# Shaping an antibody Fv against Elongin-B

This site on Elongin-B mixes hydrophobic side chains with charged groups and exposed strand backbone. A binder has to cover the greasy parts while compensating any polar groups it takes away from water. All structures and outcomes here come from computation, not from binding experiments.

Target sequence: NTSQDVFLMIRRHKTTIFTDAKESSTVYELKRIVEGILKRPPEEQRLYKDDQLLEDTKTLGDCGFTSQTARPQAPATVGLALRTA

Starting Fv: VH: EVQLVQSGAEVKKPGESLNISCKASGYDFTDDDIAWVRQLPGKGLEWMGIIDPDDSETRYSPSFQGQVTISADKSISTAYLQWRSLKASDSAVYYCARSEGIFSDKLLWGRGTLVTVSS VL: QSVLTQPPSVSGAPGQRVTISCAGSSSNRGYIFGQYWYQQLPGTAPKLLIYGFNQPASGVPDRFSGSKSGTSASLAITGLQAEDEADYYCQSLLISGSPHKVFGTGTKVTVL

Co-folded model of the target and the binder:
């Protein structure tokens, strides 16, 4: 619908993934995008904003990623950690 | 100073093997990936594949899987692109490139290695 | 097997704006993440212009800008100058099958 886009860079070690998503997308949905790239399921992923662990059911907007703060010129950083299987 | 020095131009015949190199200096070779890109005469850029020199994990574009071998020797900060048996269609310029990730101003391409395969 | 289509050429007079499109195929199962734009002057190695969505590489003038929506991206050059005459390539990540990077088909920019 009319949800705004947010532009993200997801970072782990020397891996950087640029992706855009809707502000209304959930953290879990973002983990599914990461799964498509890294082939690691969401349950093995932890996503962070500024050292805060993000809850799967929160929207990216609820986590503070907005079209004002996550822009194409300055994408917002999402930290990624992977659990050992 | 960060540099990628590629081996010199090669003139080969079909069926011959070839190993061209890309020596990195000015940074920790194991911190970044090395990608290889082909450019056929008068044509565009083709991503061939990439290697993480730290663990030699290698990923190929589907068009190049099984056609070439990408490798690295971290003790001498060098990545390689190898053919077992060259074809005339392999005549191209081959670039290596440091893939520091998409945040860095230090994306760096080598100058290219011209490979000519002719009878 | 390139999946990023660019127009073969675009042209403009000095001072004008040109736009280069870069579009992913609708038949692909994967999706494309991020966009790089490269400039290649004749006889030289490519040079990074734009990374991510619209982040300029060091030393790149602000008259170069990128944009992305879905599987489509574009590069805009405003204030076109003679030195901008070159080949331009987009690049992105394709995750259909094994993830890998793909260059666009390339666009020659001619300054009239």
């Amino acid at each position: 619908n009319t949800s705004q886009d947010v532009f993200l860079m997801i970072r782990r070690h020397k891996t950087t993934i640029f992706t855009d998503a809707k502000e209304s997308s959930t953290v879990y949905e973002l983990k599914r995008i990461v799964e498509g790239i890294l082939k690691r399921p969401p349950e093995e992923q932890r996503l962070y904003k500024d050292d805060q662990l993000l809850e799967d059911t929160k929207t990216l907007g609820d986590c503070g990623f907005t079209s004002q703060t996550a822009r194409p010129q300055a994408p917002a950083t999402v930290g990624l950690a992977l659990r050992t299987a | 100073e960060v540099q990628l020095v590629q081996s010199g131009a090669e003139v080969k015949k079909p069926g011959e093997s070839l190993n061209i190199s890309c020596k990195a200096s000015g940074y920790d070779f194991t911190d970044d990936d090395i990608a290889w890109v082909r450019q056929l005469p008068g044509k565009g850029l083709e991503w061939m594949g990439i290697i993480d020199p730290d663990d030699s994990e290698t990923r190929y574009s589907p068009s190049f899987q099984g056609q070439v071998t990408i490798s690295a020797d971290k003790s001498i900060s060098t990545a390689y692109l190898q053919w077992r048996s060259l074809k005339a269609s392999d005549s191209a310029v081959y670039y290596c490139a440091r893939s520091e990730g998409i945040f860095s101003d230090k994306l760096l391409w080598g100058r290219g290695t011209l490979v000519t395969v002719s009878s | 097997q390139s999946v990023l289509t660019q127009p073969p050429s675009v042209s403009g007079a000095p001072g004008q704006r040109v736009t280069i499109s870069c579009a992913g195929s609708s038949s692909n199962r994967g999706y494309i993440f991020g966009q790089y734009w490269y400039q290649q002057l004749p006889g030289t190695a490519p040079k990074l212009l734009i990374y991510g969505f619209n982040q300029p590489a060091s030393g790149v003038p602000d008259r170069f800008s990128g944009s992305k929506s879905g599987t489509s991206a574009s590069l805009a050059i405003t204030g076109l100058q003679a030195e901008d005459e070159a080949d331009y390539y987009c690049q992105s990540l394709l995750i259909s099958g094994s993830p890998h990077k793909v260059f666009g088909t390339g666009t020659k920019v001619t300054v009239l």

Numbering is sequential along each chain. Binder residues are marked VH or VL, and unmarked residues belong to the target.

## 1. VL Y31R and VL N54A

VL Y31 has no lasting target contact, while VL N54 rests on P72 and shares a backbone hydrogen bond with it. The variant comes out ahead in the prediction and becomes the running best.

VL A54 keeps those contacts and adds Q73. Elsewhere, VL Y36 meets F18 and VL I95 leaves G36. Alanine may fit the target loop more closely, but either swap could be responsible.

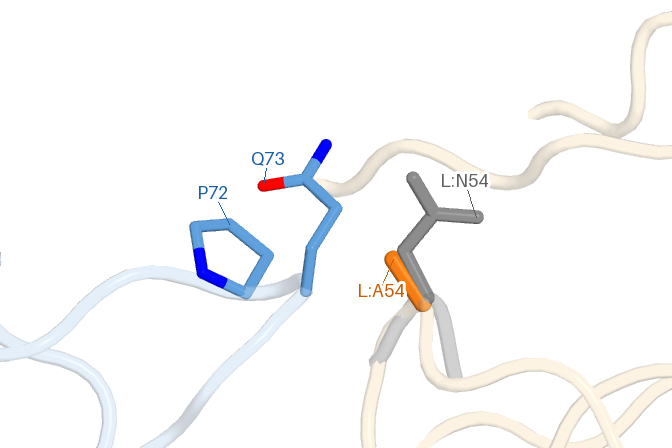
VL N54A beside P72 and Q73, with the old side chain gray, the new one orange and target residues blue. The close-ups each come from a single predicted structure, whose polar contacts are dashed; the text counts only contacts that most of the models share.

## 2. VL F33M and VL A54H

VL F33 lies against T19, I33 and I37, and VL A54 against P72 and Q73. The result is a large predicted loss.

VL M33 trades I33 for I17, and VL H54 holds P72 but loses Q73. Contacts with K14 and F18 lapse elsewhere. Poorer helix coverage or extra bulk at the loop could be the cause.

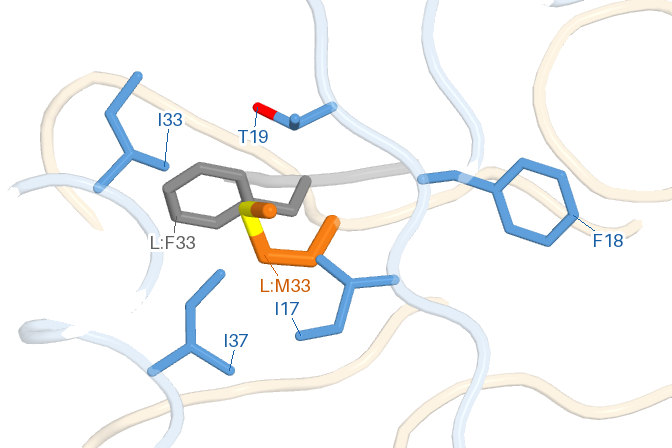
VL F33M with I17, F18, T19, I33 and I37.

## 3. VL G34I and VL Y36R

VL G34 makes a backbone-to-backbone hydrogen bond with F18, which VL Y36 also touches. This variant is expected to be a weaker binder than the running best.

Neither new residue engages the target steadily, suggesting that the lost grip on the strand at F18 matters.

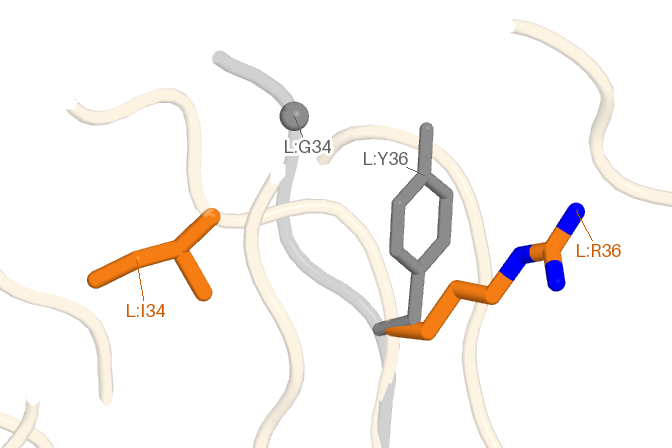
VL G34I and VL Y36R, with the old binder laid onto the new pose.

## 4. VL G34W and VL F53D

VL G34 bonds to the F18 backbone, and VL F53 sits among F7, F18, T19, D20, P72 and P75. The variant falls far behind in the prediction.

No reliable pose emerges, so its contacts are unknown. Plausibly, aspartate is unwelcome among hydrophobic rings beside the acidic D20, or tryptophan finds too little room.

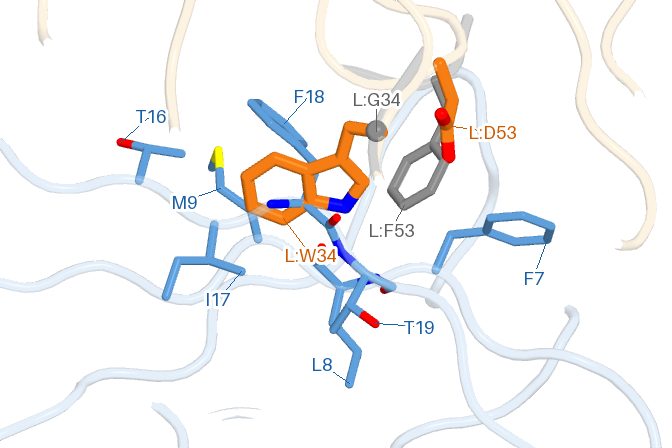
VL F53D and VL G34W laid onto the earlier pose, with F7, L8, M9, T16, I17, F18 and T19.

## 5. VH I102P

VH I102, in CDR-H3, makes no persistent contact with the target. The swap brings a predicted gain and is carried forward.

Proline has no steady contact either, but nearby VH S104 now touches F18 and bonds to the T16 backbone. A hydrogen bond to K14 passes from VH D31 to VH T30. Because proline restricts the backbone, it may help by holding the loop in a useful shape.

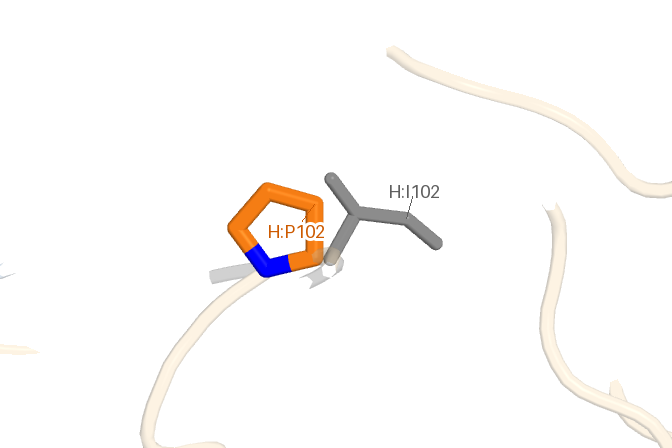
Close-up of VH I102P.

## 6. VL I32F, VL F33L and VL F53Y

The VL I32 backbone bonds to D20, VL F33 covers T19, I33 and I37, and VL F53 touches F7, F18, T19, P72 and P75. The variant is a better predicted binder, and all three swaps join the running best.

VL F32 has no stable contact, and VL L33 keeps only T19. VL Y53 exchanges P75 for D20 and hydrogen-bonds to the D20 side chain and the T19 and D20 backbone. Its hydroxyl is a likely contributor, adding polar bonds to a well-packed ring, though the swaps are not tested separately.

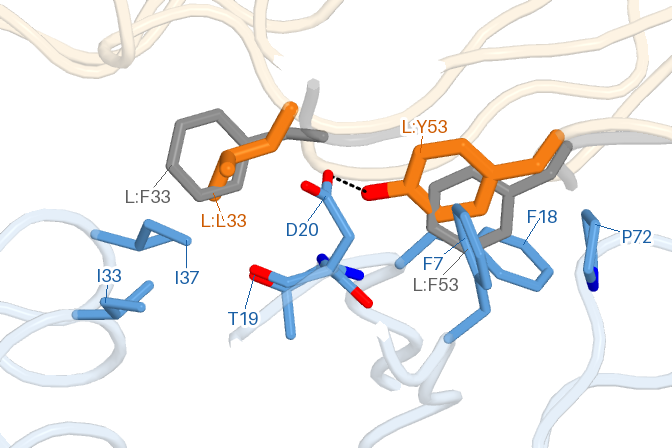
VL F53Y and VL F33L with F7, F18, T19, D20, I33, I37 and P72.

## 7. VH S104W and VL P99A

VH S104 touches T16 and F18 and bonds to the T16 backbone, while VL P99 leans on I37. This pair is expected to give a much weaker binder.

VH W104 keeps the bond and spreads over T15, T16, I17 and I37, and VL A99 still meets I37. However, CDR-L2 loses its P72 backbone bond and the VL Q55 contacts with Q73 and P75, and VH R59 approaches the like-charged K39. The bulky indole may tilt the Fv, costing more than it gains locally.

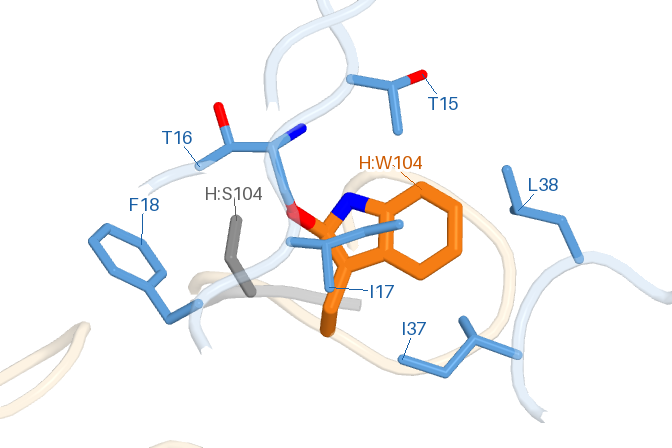
VH S104W with T15, T16, I17, F18, I37 and L38.

## 8. VL I95L and VL P99A

Both original CDR-L3 residues touch I37. The prediction is essentially level, so the running best stands.

VL L95 reaches I33, G36 and I37, and VL A99 retains I37, while CDR-H3 lets go of T16 and L38. These shifts may cancel. Tolerance of VL P99A here points to tryptophan as the previous variant's likelier problem.

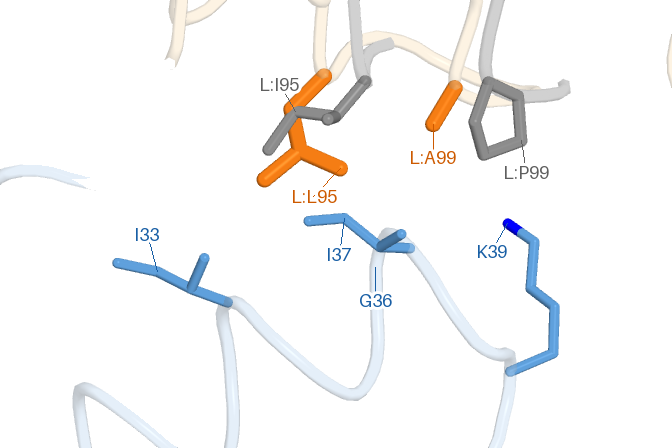
VL I95L and VL P99A with I33, G36, I37 and K39.

## 9. VL Y53R

VL Y53 nestles against F7, F18 and P72 while bonding to T19 and D20. Arginine makes a far poorer predicted binder.

The complex cannot be placed with confidence. A flexible, charged chain probably cannot replace the ring's packing, even with D20 nearby as a possible partner.

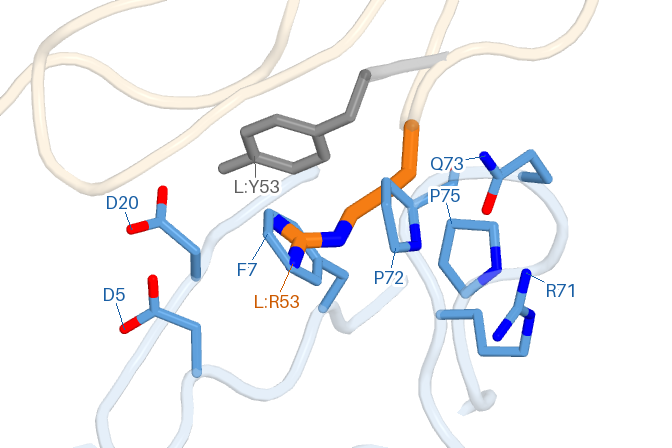
VL Y53R laid onto the earlier pose, with D5, F7, D20, R71, P72, Q73 and P75.

## 10. VH F103V and VH S104N

VH F103 covers I17, I37 and L38, and VH S104 engages T16 and F18. Predicted binding is about unchanged, and the swaps are not kept.

Both positions lose steady contact, while VH P102 picks up M9 and R11. CDR-H3 seems able to settle in more than one way.

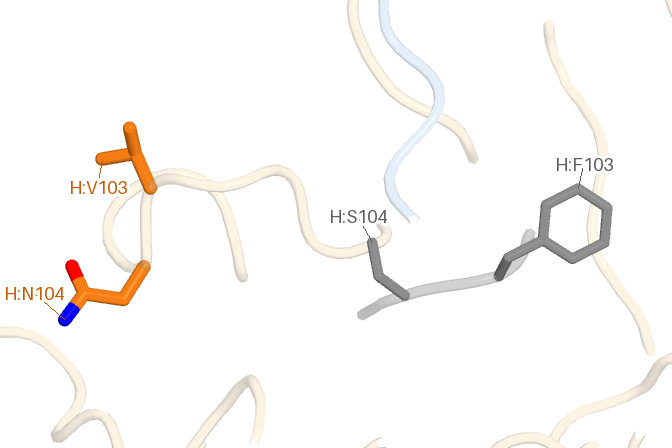
VH F103V and VH S104N, with the old binder laid onto the new pose.

## 11. VL Y53N

VL Y53 spans F7, F18, T19, D20 and P72. A large predicted loss follows the swap.

Asparagine touches only F7, and neighboring VL A54 loses its backbone bond to P72. The short amide appears unable to fill the space or reach tyrosine's polar partners.

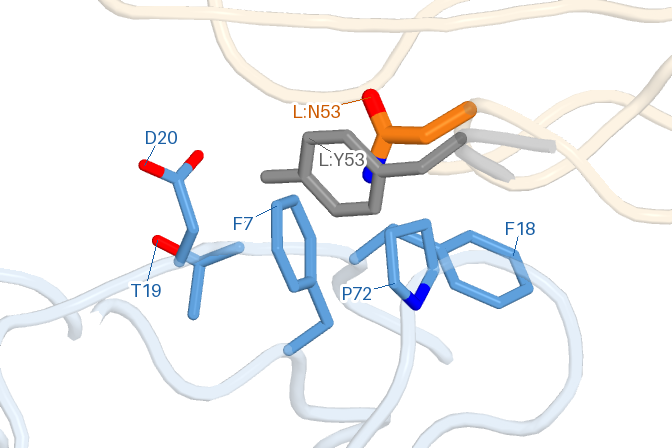
VL Y53N with F7, F18, T19, D20 and P72.

## 12. VH T30K, VL G97F and VL P99A

VH T30 grazes K14, the VL G97 backbone bonds to K39, and VL P99 touches I37. The variant comes out behind in the prediction.

All these contacts survive. VH S104 loses its T16 bond, but that also happens in level variants, so the contacts leave this result unexplained.

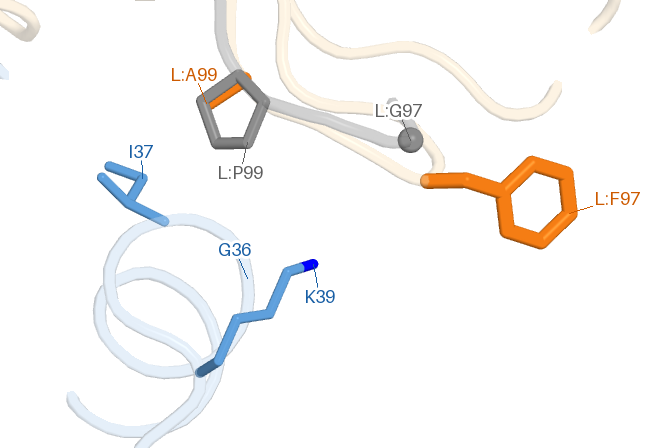
VL P99A and VL G97F with G36, I37 and K39.

## 13. VL G34I

In the running best, VL G34 only brushes F18. The single swap yields a poorer predicted binder.

Isoleucine finds no steady partner. VL Q35 and VL Y51 take up contact with F18, while VH S104 leaves T16 and F18. A bulky residue here may force a less favorable seating against the strand, consistent with variants 3 and 4.

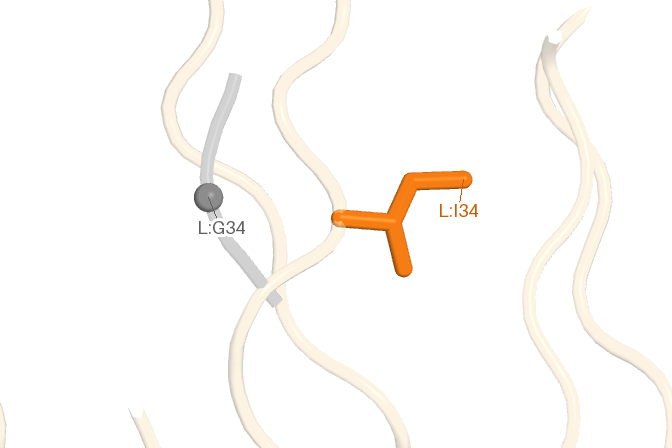
VL G34I, with the old binder laid onto the new pose.

## 14. VL Y53Q and VL G97E

VL Y53 contacts F7, F18 and P72 and bonds to T19 and D20, while VL G97 bonds to K39. The prediction puts this variant far behind.

VL Q53 retains much of the packing and bonds to the L8 and T19 backbone, but loses D20. VL E97 hardly reaches K39. Given variants 9 and 11, the missing ring is the likelier cause, though glutamate may contribute.

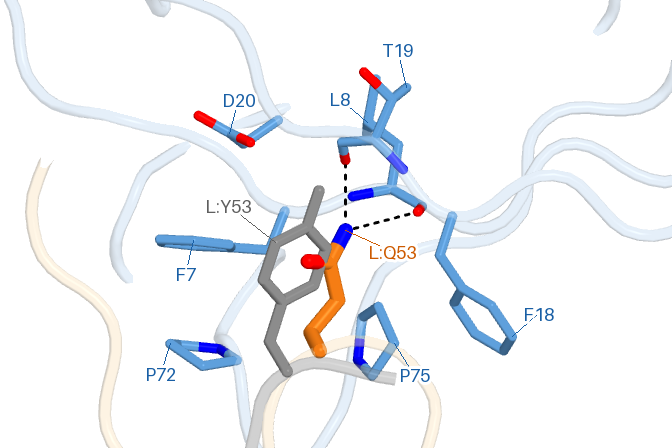
VL Y53Q with F7, L8, F18, T19, D20, P72 and P75.

## 15. VL L33Q

VL L33 rests on T19. With glutamine, the Fv is expected to be a weaker binder.

VL Q33 keeps that contact and adds hydrogen bonds to T19 and the D20 backbone. These may not repay the cost of stripping water from the amide.

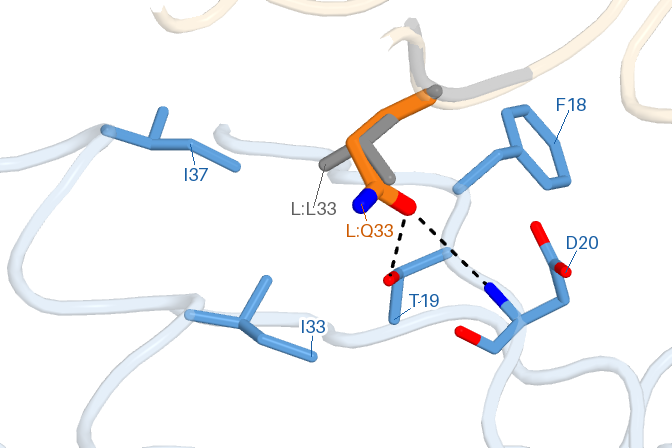
VL L33Q with F18, T19, D20, I33 and I37.

## What the predictions favor

The overall best is variant 6, carrying VH I102P with VL Y31R, VL I32F, VL F33L, VL F53Y and VL N54A. It is a far better predicted binder than the start, with a confidently modelled interface.

Final Fv: VH: EVQLVQSGAEVKKPGESLNISCKASGYDFTDDDIAWVRQLPGKGLEWMGIIDPDDSETRYSPSFQGQVTISADKSISTAYLQWRSLKASDSAVYYCARSEGPFSDKLLWGRGTLVTVSS VL: QSVLTQPPSVSGAPGQRVTISCAGSSSNRGRFLGQYWYQQLPGTAPKLLIYGYAQPASGVPDRFSGSKSGTSASLAITGLQAEDEADYYCQSLLISGSPHKVFGTGTKVTVL

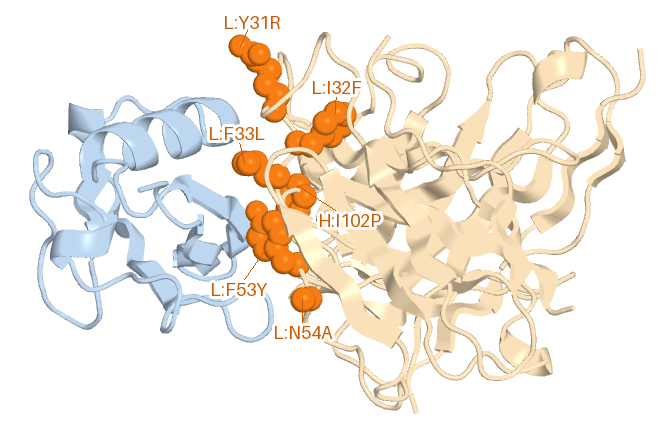
The final complex, with the target pale blue, the binder pale orange and side chains that differ from the start as orange spheres.

Above all, the predictions favor an aromatic ring at VL 53, where tyrosine packs among F7, F18 and P72 and bonds to T19 and D20. They also favor glycine at VL 34, leucine over glutamine at VL 33, proline at VH 102 and, less certainly, alanine at VL 54. Salt bridges from VH D31 to K14 and VL K68 to D20 accompany this core, though neither is tested by a swap. The hydrophobic contacts of CDR-H3 and CDR-L3 around I37 tolerate some change.

The predictions disfavor nonaromatic polar or charged residues at VL 53, bulk at VL 34 and probably tryptophan at VH 104, even when such swaps create new contacts.